Student: The target is a response regulator receiver domain-containing protein from Rhodospirillales bacterium URHD0017.

Target sequence: MTGTRVLVVEDESLLAETLCDLMRDGGCEPVGPAATVAEALRLIEQGGIDVALLDIRLKQETSFAVAYALRQRGIPWLFLTSYAQHQLPDDLGDALLVEKPFSPPALIETVRRLAEGLPCQSSVASRT

Starting nanobody: EVQLVESGGGLVQPGGSLRLSCAASGFLLMYFPMSWVRQAPGKGLEWVSYINSDDGSTNYADSVKGRFTISRDNSKNTLYLQMNSLRAEDTASYYCARDIYGNGRYSVWGQGTLVTVSS

The predicted pose of the binder on its target:
Amino acid sequence: MTGTRVLVVEDESLLAETLCDLMRDGGCEPVGPAATVAEALRLIEQGGIDVALLDIRLKQETSFAVAYALRQRGIPWLFLTSYAQHQLPDDLGDALLVEKPFSPPALIETVRRLAEGLPCQSSVASRT
Amino acid sequence: EVQLVESGGGLVQPGGSLRLSCAASGFLLMYFPMSWVRQAPGKGLEWVSYINSDDGSTNYADSVKGRFTISRDNSKNTLYLQMNSLRAEDTASYYCARDIYGNGRYSVWGQGTLVTVSS
């Protein structure tokens, strides 16, 4: 995964910085982080994103609009979520979910597989 | 800025106890394996203890097993080392360190805190 560019969308600054550090430790290049949908969409417009990590809940909004923009461009993503998965919009119902707190090695492996177009297991959340 | 700051060192008599703290800033400590490492005066580095990020499992050097306990408080973003039954041989500067996952090298170090065990 060396050189894989990972968009990080997370409004909590300490977690955002942590995610960026974890992506660097996994050999990726973090993009952002973006704390808002608008900021994330601007980064997507600039191009060069291979995969994205989206926290479902941001301060005043959800990240669903970012997911739609990524899908439109064929960029894979996963959602980070707290607690058991809440309802996703129907057309995002197959999205890959990772519960917080997450396992760092499992998250890094999942990002690697997504960027390479490999199958990913939706059951990462069951480890909690 | 990513930082680790140790505190709690000092002078203590043999058989005494100390609790060291390591305050982390710039990252969430719970997501990284963390270690305590010590250096006795004029000696090399000695790994002391480890706490895993995933399941919170711990491991200890044989020289400290049963006497030292590593722990963390995620709400305070702080790592601890409870040191009991201290011996003269425990005299050292104690460092907390953020482990690079999977390879045993450390990406962030603290400044250290001195523990002196002396009559």

Tutor: All structures and binding outcomes here are predictions from modelling, not measurements.

Student: Numbering each chain sequentially, could changing the binder's glycine 26 to lysine, phenylalanine 27 to leucine and leucine 28 to tryptophan boost binding? In CDR1, Gly26 grazes target Leu14 and Glu17, and Phe27 grazes Leu14 and Thr18. Leu28 packs against Leu14 and Leu15, its backbone hydrogen-bonding to Thr18.

Tutor: No, predicted binding falls sharply, and no reliable pose emerges. Tryptophan may crowd the target's leucines, though any of the replacements could be responsible.

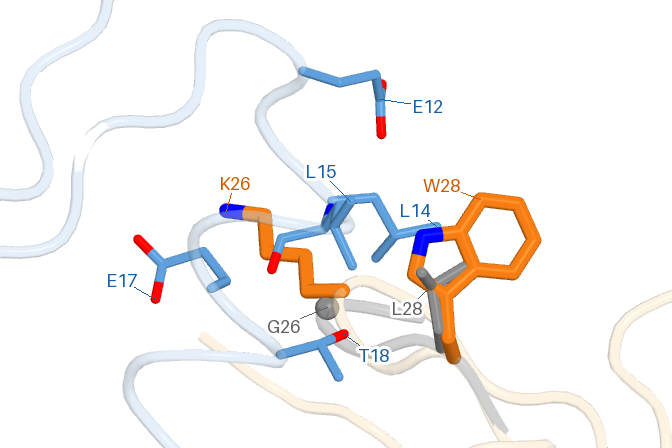
Leucine 28 to tryptophan and glycine 26 to lysine near target Leu14, Leu15, Glu17 and Thr18, with old side chains gray, new ones orange and target residues blue. Each close-up shows one of several predicted models, with close polar atoms joined by dashes; the text counts only contacts that most of the models share.

Student: Do leucine 28 to serine, tyrosine 31 to lysine and phenylalanine 32 to leucine disrupt association? Besides Leu28's contacts, Tyr31 rests on target Leu15, Pro101 and Phe102, and Phe32 on Thr18 and Leu22.

Tutor: Yes, predicted association is weaker, with the binder's placement uncertain. Losing both rings and a leucine probably leaves this hydrophobic patch poorly covered.

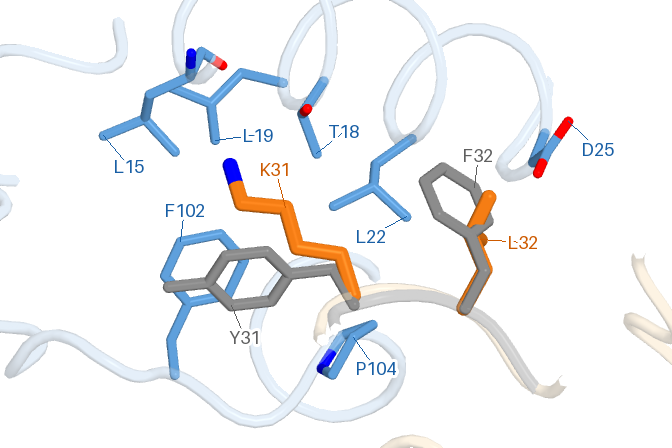
Tyrosine 31 to lysine and phenylalanine 32 to leucine, overlaid on the earlier pose near target Leu15, Leu22 and Phe102.

Student: Could phenylalanine 32 to leucine, arginine 98 to serine and tyrosine 101 to phenylalanine weaken the interaction? Phe32 meets target Thr18 and Leu22; in CDR3, Arg98 forms a salt bridge with Asp21, and Tyr101 lies against Pro105.

Tutor: Yes, it likely weakens greatly, leaving no dependable pose. Serine cannot keep the salt bridge, which is one plausible cause.

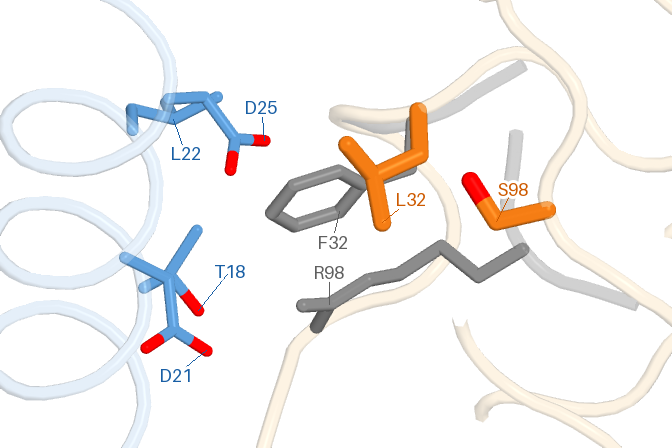
Phenylalanine 32 to leucine and arginine 98 to serine, overlaid on the earlier pose near target Thr18, Asp21 and Leu22.

Student: Does a variant with leucine 28 to valine, tyrosine 31 to histidine and arginine 98 to methionine enhance binding? The originals contact the target's Leu14 and Leu15, its Pro101 and Phe102 loop, and Asp21.

Tutor: No, modelled binding is far poorer, with no clear docking position. Smaller packing residues and the lost charge may all contribute.

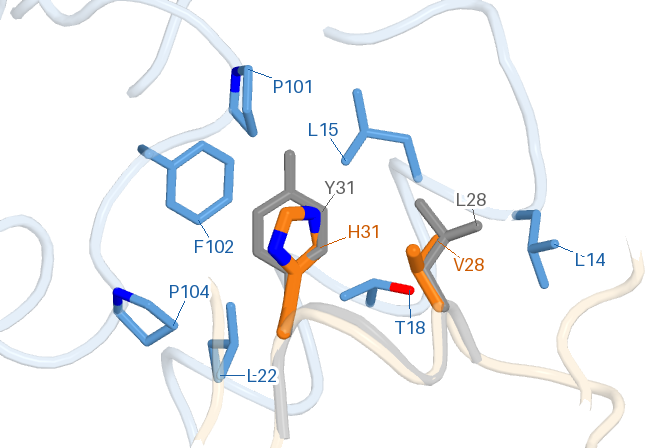
Tyrosine 31 to histidine and leucine 28 to valine, overlaid on the earlier pose near target Leu14, Leu15 and Phe102.

Student: Would you expect glycine 102 to lysine to loosen the binder's hold? This CDR3 glycine has no consistent target contact.

Tutor: No, the predicted hold is about the same, so the parent sequence stays. Lysine finds no lasting partner either, although binder Tyr101 gains packing against target Pro104.

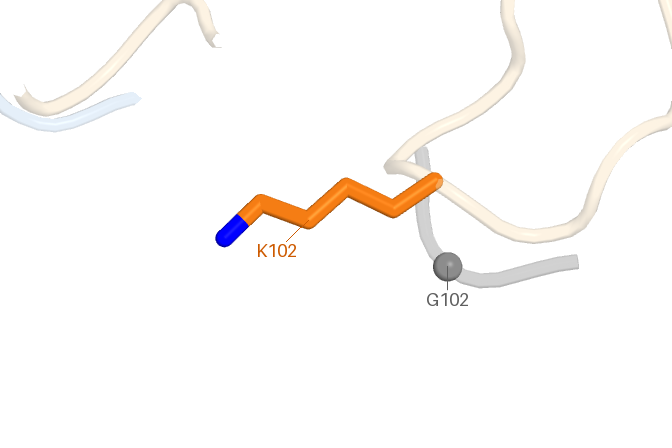
Glycine 102 to lysine, with the old binder overlaid on the new pose and no target residue close enough to draw.

Student: Could glycine 26 to serine, tyrosine 31 to tryptophan and aspartate 54 to arginine boost affinity? Gly26 brushes target Leu14 and Glu17, Tyr31 sits against Leu15, Pro101 and Phe102, and Asp54 in CDR2 touches nothing steadily.

Tutor: No, predicted affinity drops steeply and the pose becomes unreliable. The larger ring may not fit, but its effect is entangled with the others.

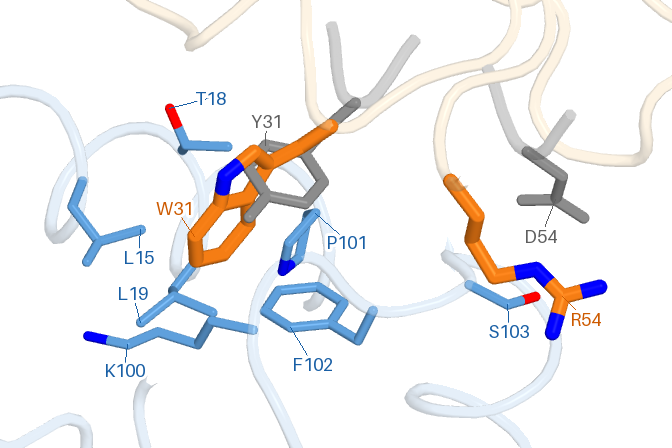
Tyrosine 31 to tryptophan and aspartate 54 to arginine near target Leu15, Lys100, Pro101 and Phe102.

Student: Does glycine 102 to leucine, at that same non-contacting binder position, disrupt association?

Tutor: No, predicted association is essentially unaffected, and the glycine stays. Leucine just reaches target Asp25, and binder Tyr101 again picks up Pro104. This position seems peripheral enough to tolerate either charge or hydrophobic bulk.

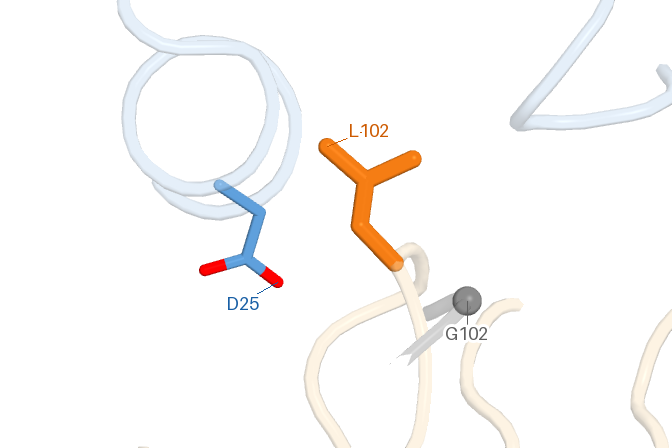
Glycine 102 to leucine beside target Asp25.

Student: Could aspartate 54 to isoleucine, isoleucine 100 to serine and glycine 102 to lysine weaken the interaction? None of these binder residues has a stable target contact.

Tutor: Unlikely; it should become much stronger, and this variant becomes the parent sequence. Ile54 skims target Pro101, Phe102 and Pro104. Ser100 lightly touches Asp25, and Lys102 packs against it. Binder Tyr101 gains packing on Leu22 and Asp25, plus a backbone hydrogen bond to Asp25.

Isoleucine plausibly suits the proline-rich patch better than a charge does, while serine and lysine suit the acidic Asp25. Lysine alone made little difference, so the gain appears to need at least one of the other replacements.

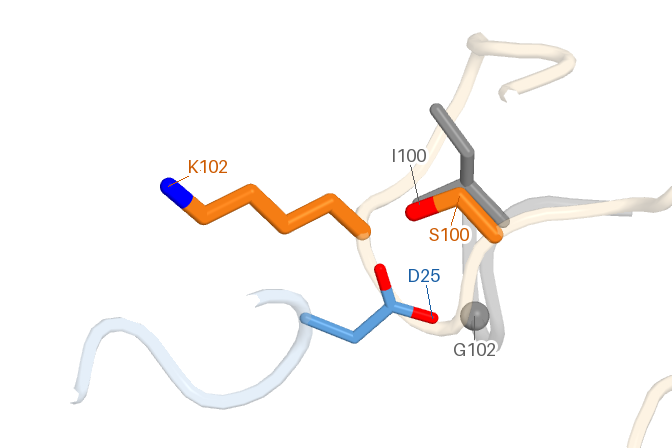
Isoleucine 100 to serine and glycine 102 to lysine beside target Asp25.

Student: Does tyrosine 31 to serine enhance binding? In the new parent sequence, Tyr31 packs against target Thr18, Pro101, Phe102 and Pro104.

Tutor: No, it greatly reduces predicted binding, and no convincing pose remains. This single replacement suggests that a hydroxyl cannot stand in for a ring lying against prolines and phenylalanine.

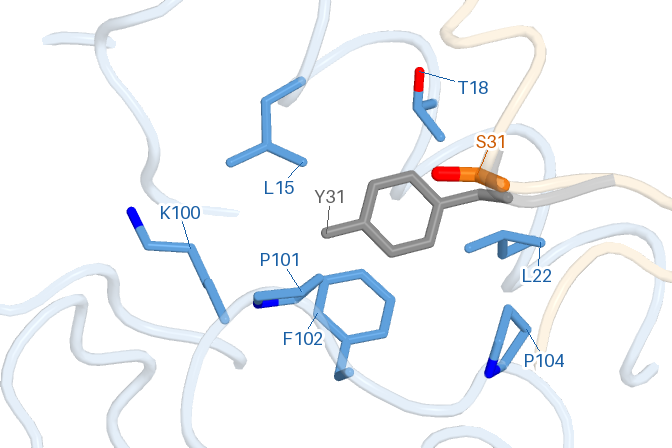
Tyrosine 31 to serine, overlaid on the earlier pose near target Thr18, Pro101, Phe102 and Pro104.

Student: Would you expect phenylalanine 27 to lysine to loosen the hold? Phe27 makes only glancing contact with target Leu14, Thr18 and Asp21.

Tutor: Yes, the modelled hold loosens drastically, with no trustworthy pose. Such light contacts hardly explain that. The ring may support the shape of CDR1, which a flexible, charged chain would do poorly.

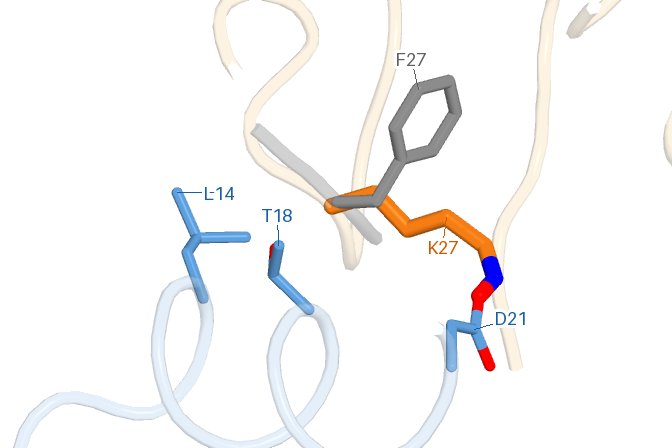
Phenylalanine 27 to lysine near target Leu14, Thr18 and Asp21.

Student: Could glycine 26 to isoleucine, isoleucine 54 to methionine and tyrosine 101 to asparagine boost binding? Gly26 grazes target Leu14 and Glu17, and Ile54 skims Pro101, Phe102 and Pro104. Tyr101 packs against Leu22, Asp25, Pro104, Pro105 and Ile108, and its backbone bonds to Asp25.

Tutor: No, they likely reduce it. Ile26 keeps the same faint contacts and Met54 settles on target Pro105, but Asn101 loses steady contact altogether. The missing ring is the likeliest cause, though it is not isolated.

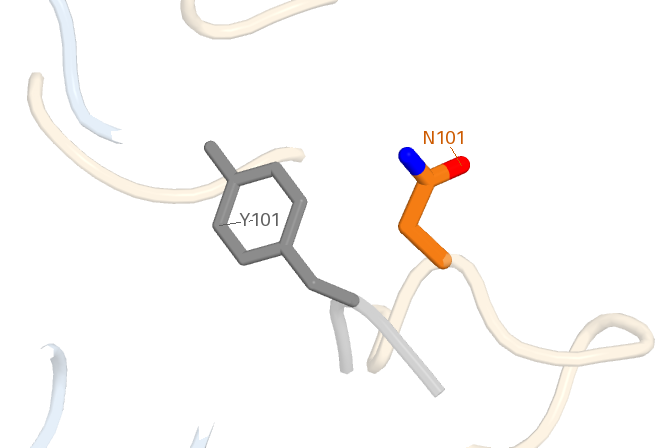
Tyrosine 101 to asparagine, with the old binder overlaid on the new pose and no target residue close enough to draw.

Student: Does aspartate 99 to valine disrupt association? This CDR3 residue has no regular contact with the target.

Tutor: No, predicted association improves greatly, and Val99 joins the parent sequence. It makes no steady contact either, so the effect looks indirect. Valine may settle the loop, or removing a negative charge may ease the approach to target Asp21 and Asp25.

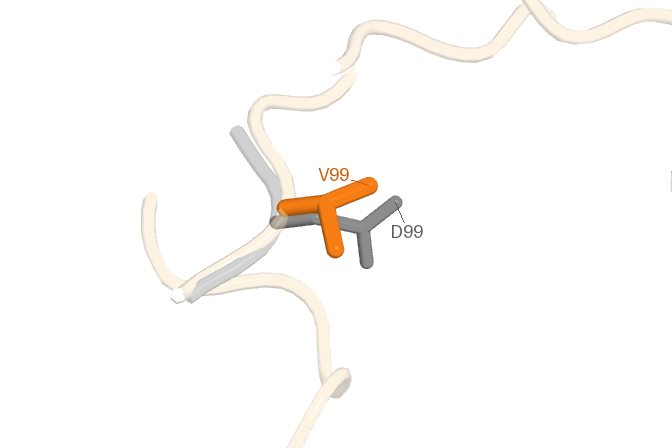
Aspartate 99 to valine, with no target residue close enough to draw.

Student: Could tyrosine 31 to alanine weaken the interaction? The ring still lies against target Thr18, Pro101, Phe102 and Pro104.

Tutor: Yes, it likely weakens severely, and the model cannot place the binder with confidence. Alanine is nonpolar, but a methyl group is probably too small to span those residues.

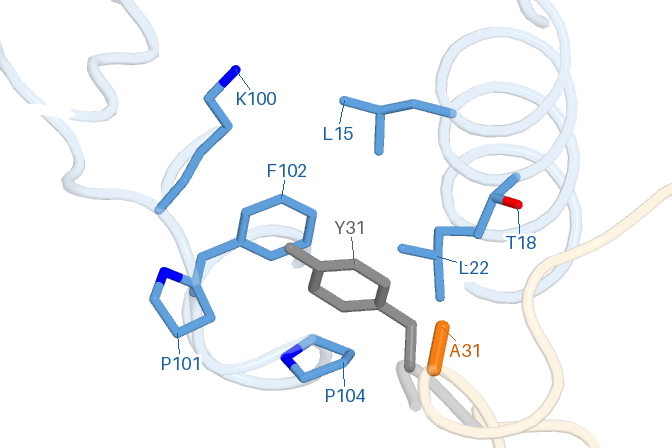
Tyrosine 31 to alanine near target Thr18, Pro101, Phe102 and Pro104.

Student: Does the isoleucine 54 to valine variant enhance binding? Ile54 now packs against target Phe102 and Pro104.

Tutor: No, predicted binding is roughly unaltered, so isoleucine stays. Valine only brushes target Ser103, Pro104 and Pro105, suggesting that close packing here is not essential.

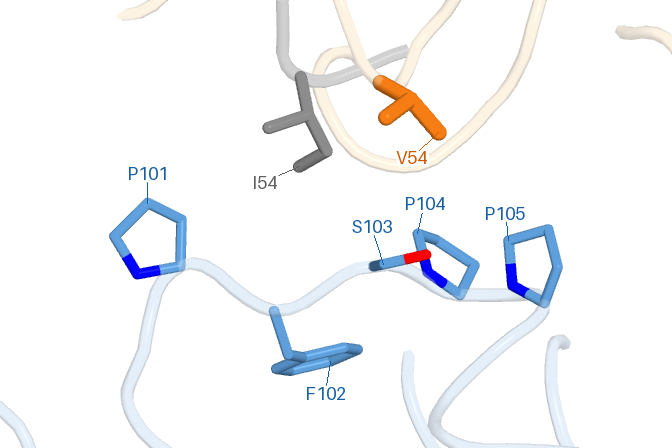
Isoleucine 54 to valine beside target Phe102, Ser103, Pro104 and Pro105.

Student: Would you expect tyrosine 31 to serine, phenylalanine 32 to tyrosine and tyrosine 101 to serine to loosen the hold? Tyr31 covers target Thr18, Pro101, Phe102 and Pro104, Phe32 meets Leu22, and Tyr101 spans Leu22, Asp25, Pro104, Pro105 and Ile108.

Tutor: Yes, the predicted hold is far looser, without a credible pose. Ser31 alone did similar damage earlier, so this says little about the other replacements.

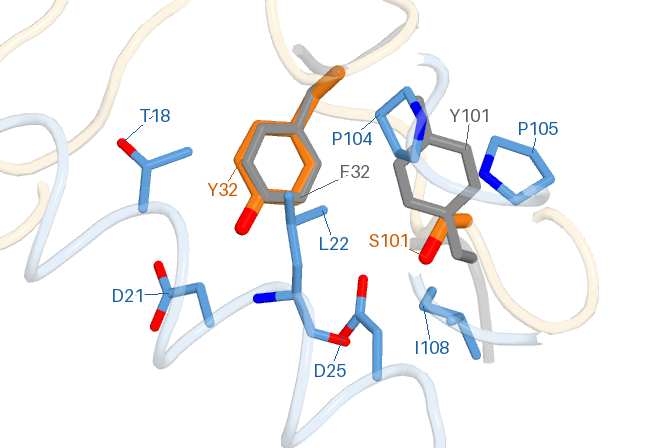
Tyrosine 101 to serine and phenylalanine 32 to tyrosine, overlaid on the earlier pose near target Leu22, Asp25, Pro105 and Ile108.

Student: Could tyrosine 31 to asparagine, at that same site against target Thr18, Pro101, Phe102 and Pro104, boost affinity?

Tutor: No, expected affinity falls heavily, and the pose is again unresolved. Like serine and alanine, asparagine presumably lacks the broad ring face this surface needs.

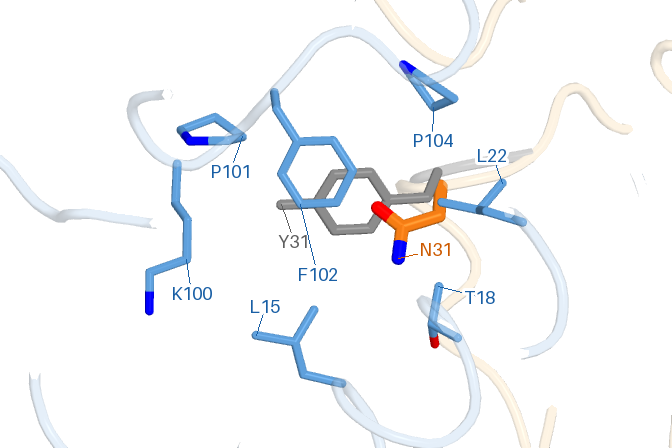
Tyrosine 31 to asparagine, overlaid on the earlier pose near target Thr18, Pro101, Phe102 and Pro104.

Student: Do glycine 26 to histidine, phenylalanine 27 to tryptophan and arginine 98 to lysine disrupt association? Gly26 grazes target Leu14 and Glu17, Phe27 grazes Leu14, Thr18 and Asp21, and Arg98 pairs with Asp21.

Tutor: No, predicted association stays about level, and the parent sequence is kept. His26 retains the light contacts, Trp27 packs against target Thr18, and Lys98 preserves the salt bridge. Keeping a ring at 27 and a positive charge at 98 may be why the combination is tolerated.

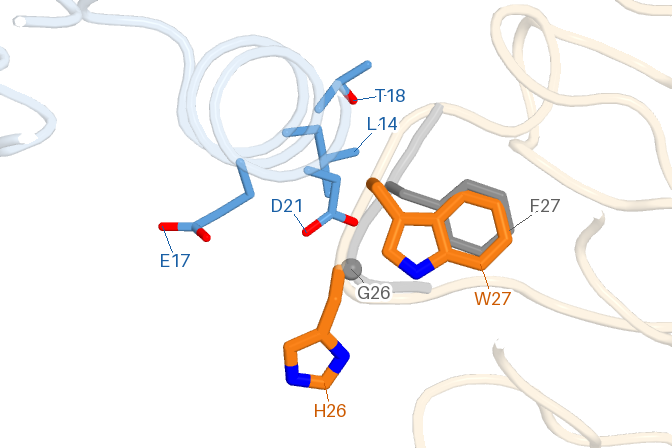
Phenylalanine 27 to tryptophan and glycine 26 to histidine near target Leu14, Glu17, Thr18 and Asp21.

Student: Which design is best overall?

Tutor: The one combining aspartate 54 to isoleucine, aspartate 99 to valine, isoleucine 100 to serine and glycine 102 to lysine. It is predicted to bind far better than the starting nanobody, with a confidently modelled interface.

Final sequence: EVQLVESGGGLVQPGGSLRLSCAASGFLLMYFPMSWVRQAPGKGLEWVSYINSIDGSTNYADSVKGRFTISRDNSKNTLYLQMNSLRAEDTASYYCARVSYKNGRYSVWGQGTLVTVSS

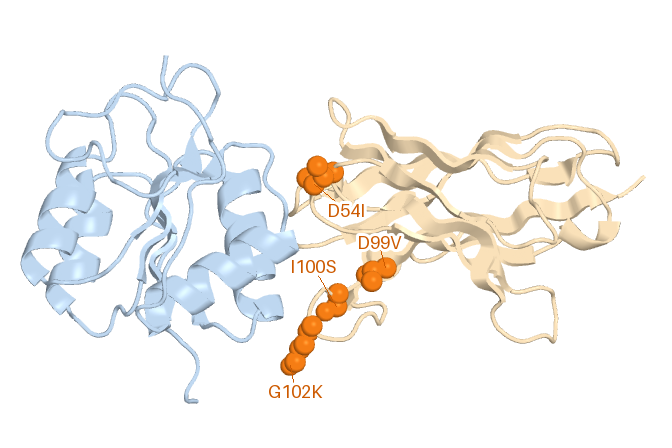
The whole final complex, with the target pale blue, the binder pale orange and side chains that differ from the start as orange spheres.

Student: What does this target want from a binder?

Tutor: The predictions favor broad nonpolar coverage with polar partners for its aspartates. Binder Tyr31 has the clearest support, lying across target Thr18, Pro101, Phe102 and Pro104. Tyr101 bridges target Leu22 and Asp25 to Pro104, Pro105 and Ile108. Around them, binder Leu28 covers Leu14 and Leu15, Met30 meets Pro101, Phe32 meets Leu22, and Ile54 rests on Phe102 and Pro104, with valine also tolerated.

The models also favor a positive charge at binder position 98 for target Asp21, and the final design meets Asp25 through a hydrogen bond from Ser100 and packing from Lys102. Away from the main contacts, they prefer an aromatic residue at 27 and valine over aspartate at 99. They argue against small replacements at 31, lysine at 27 and, less certainly since other replacements came along, losing the ring at 101 or the charge at 98.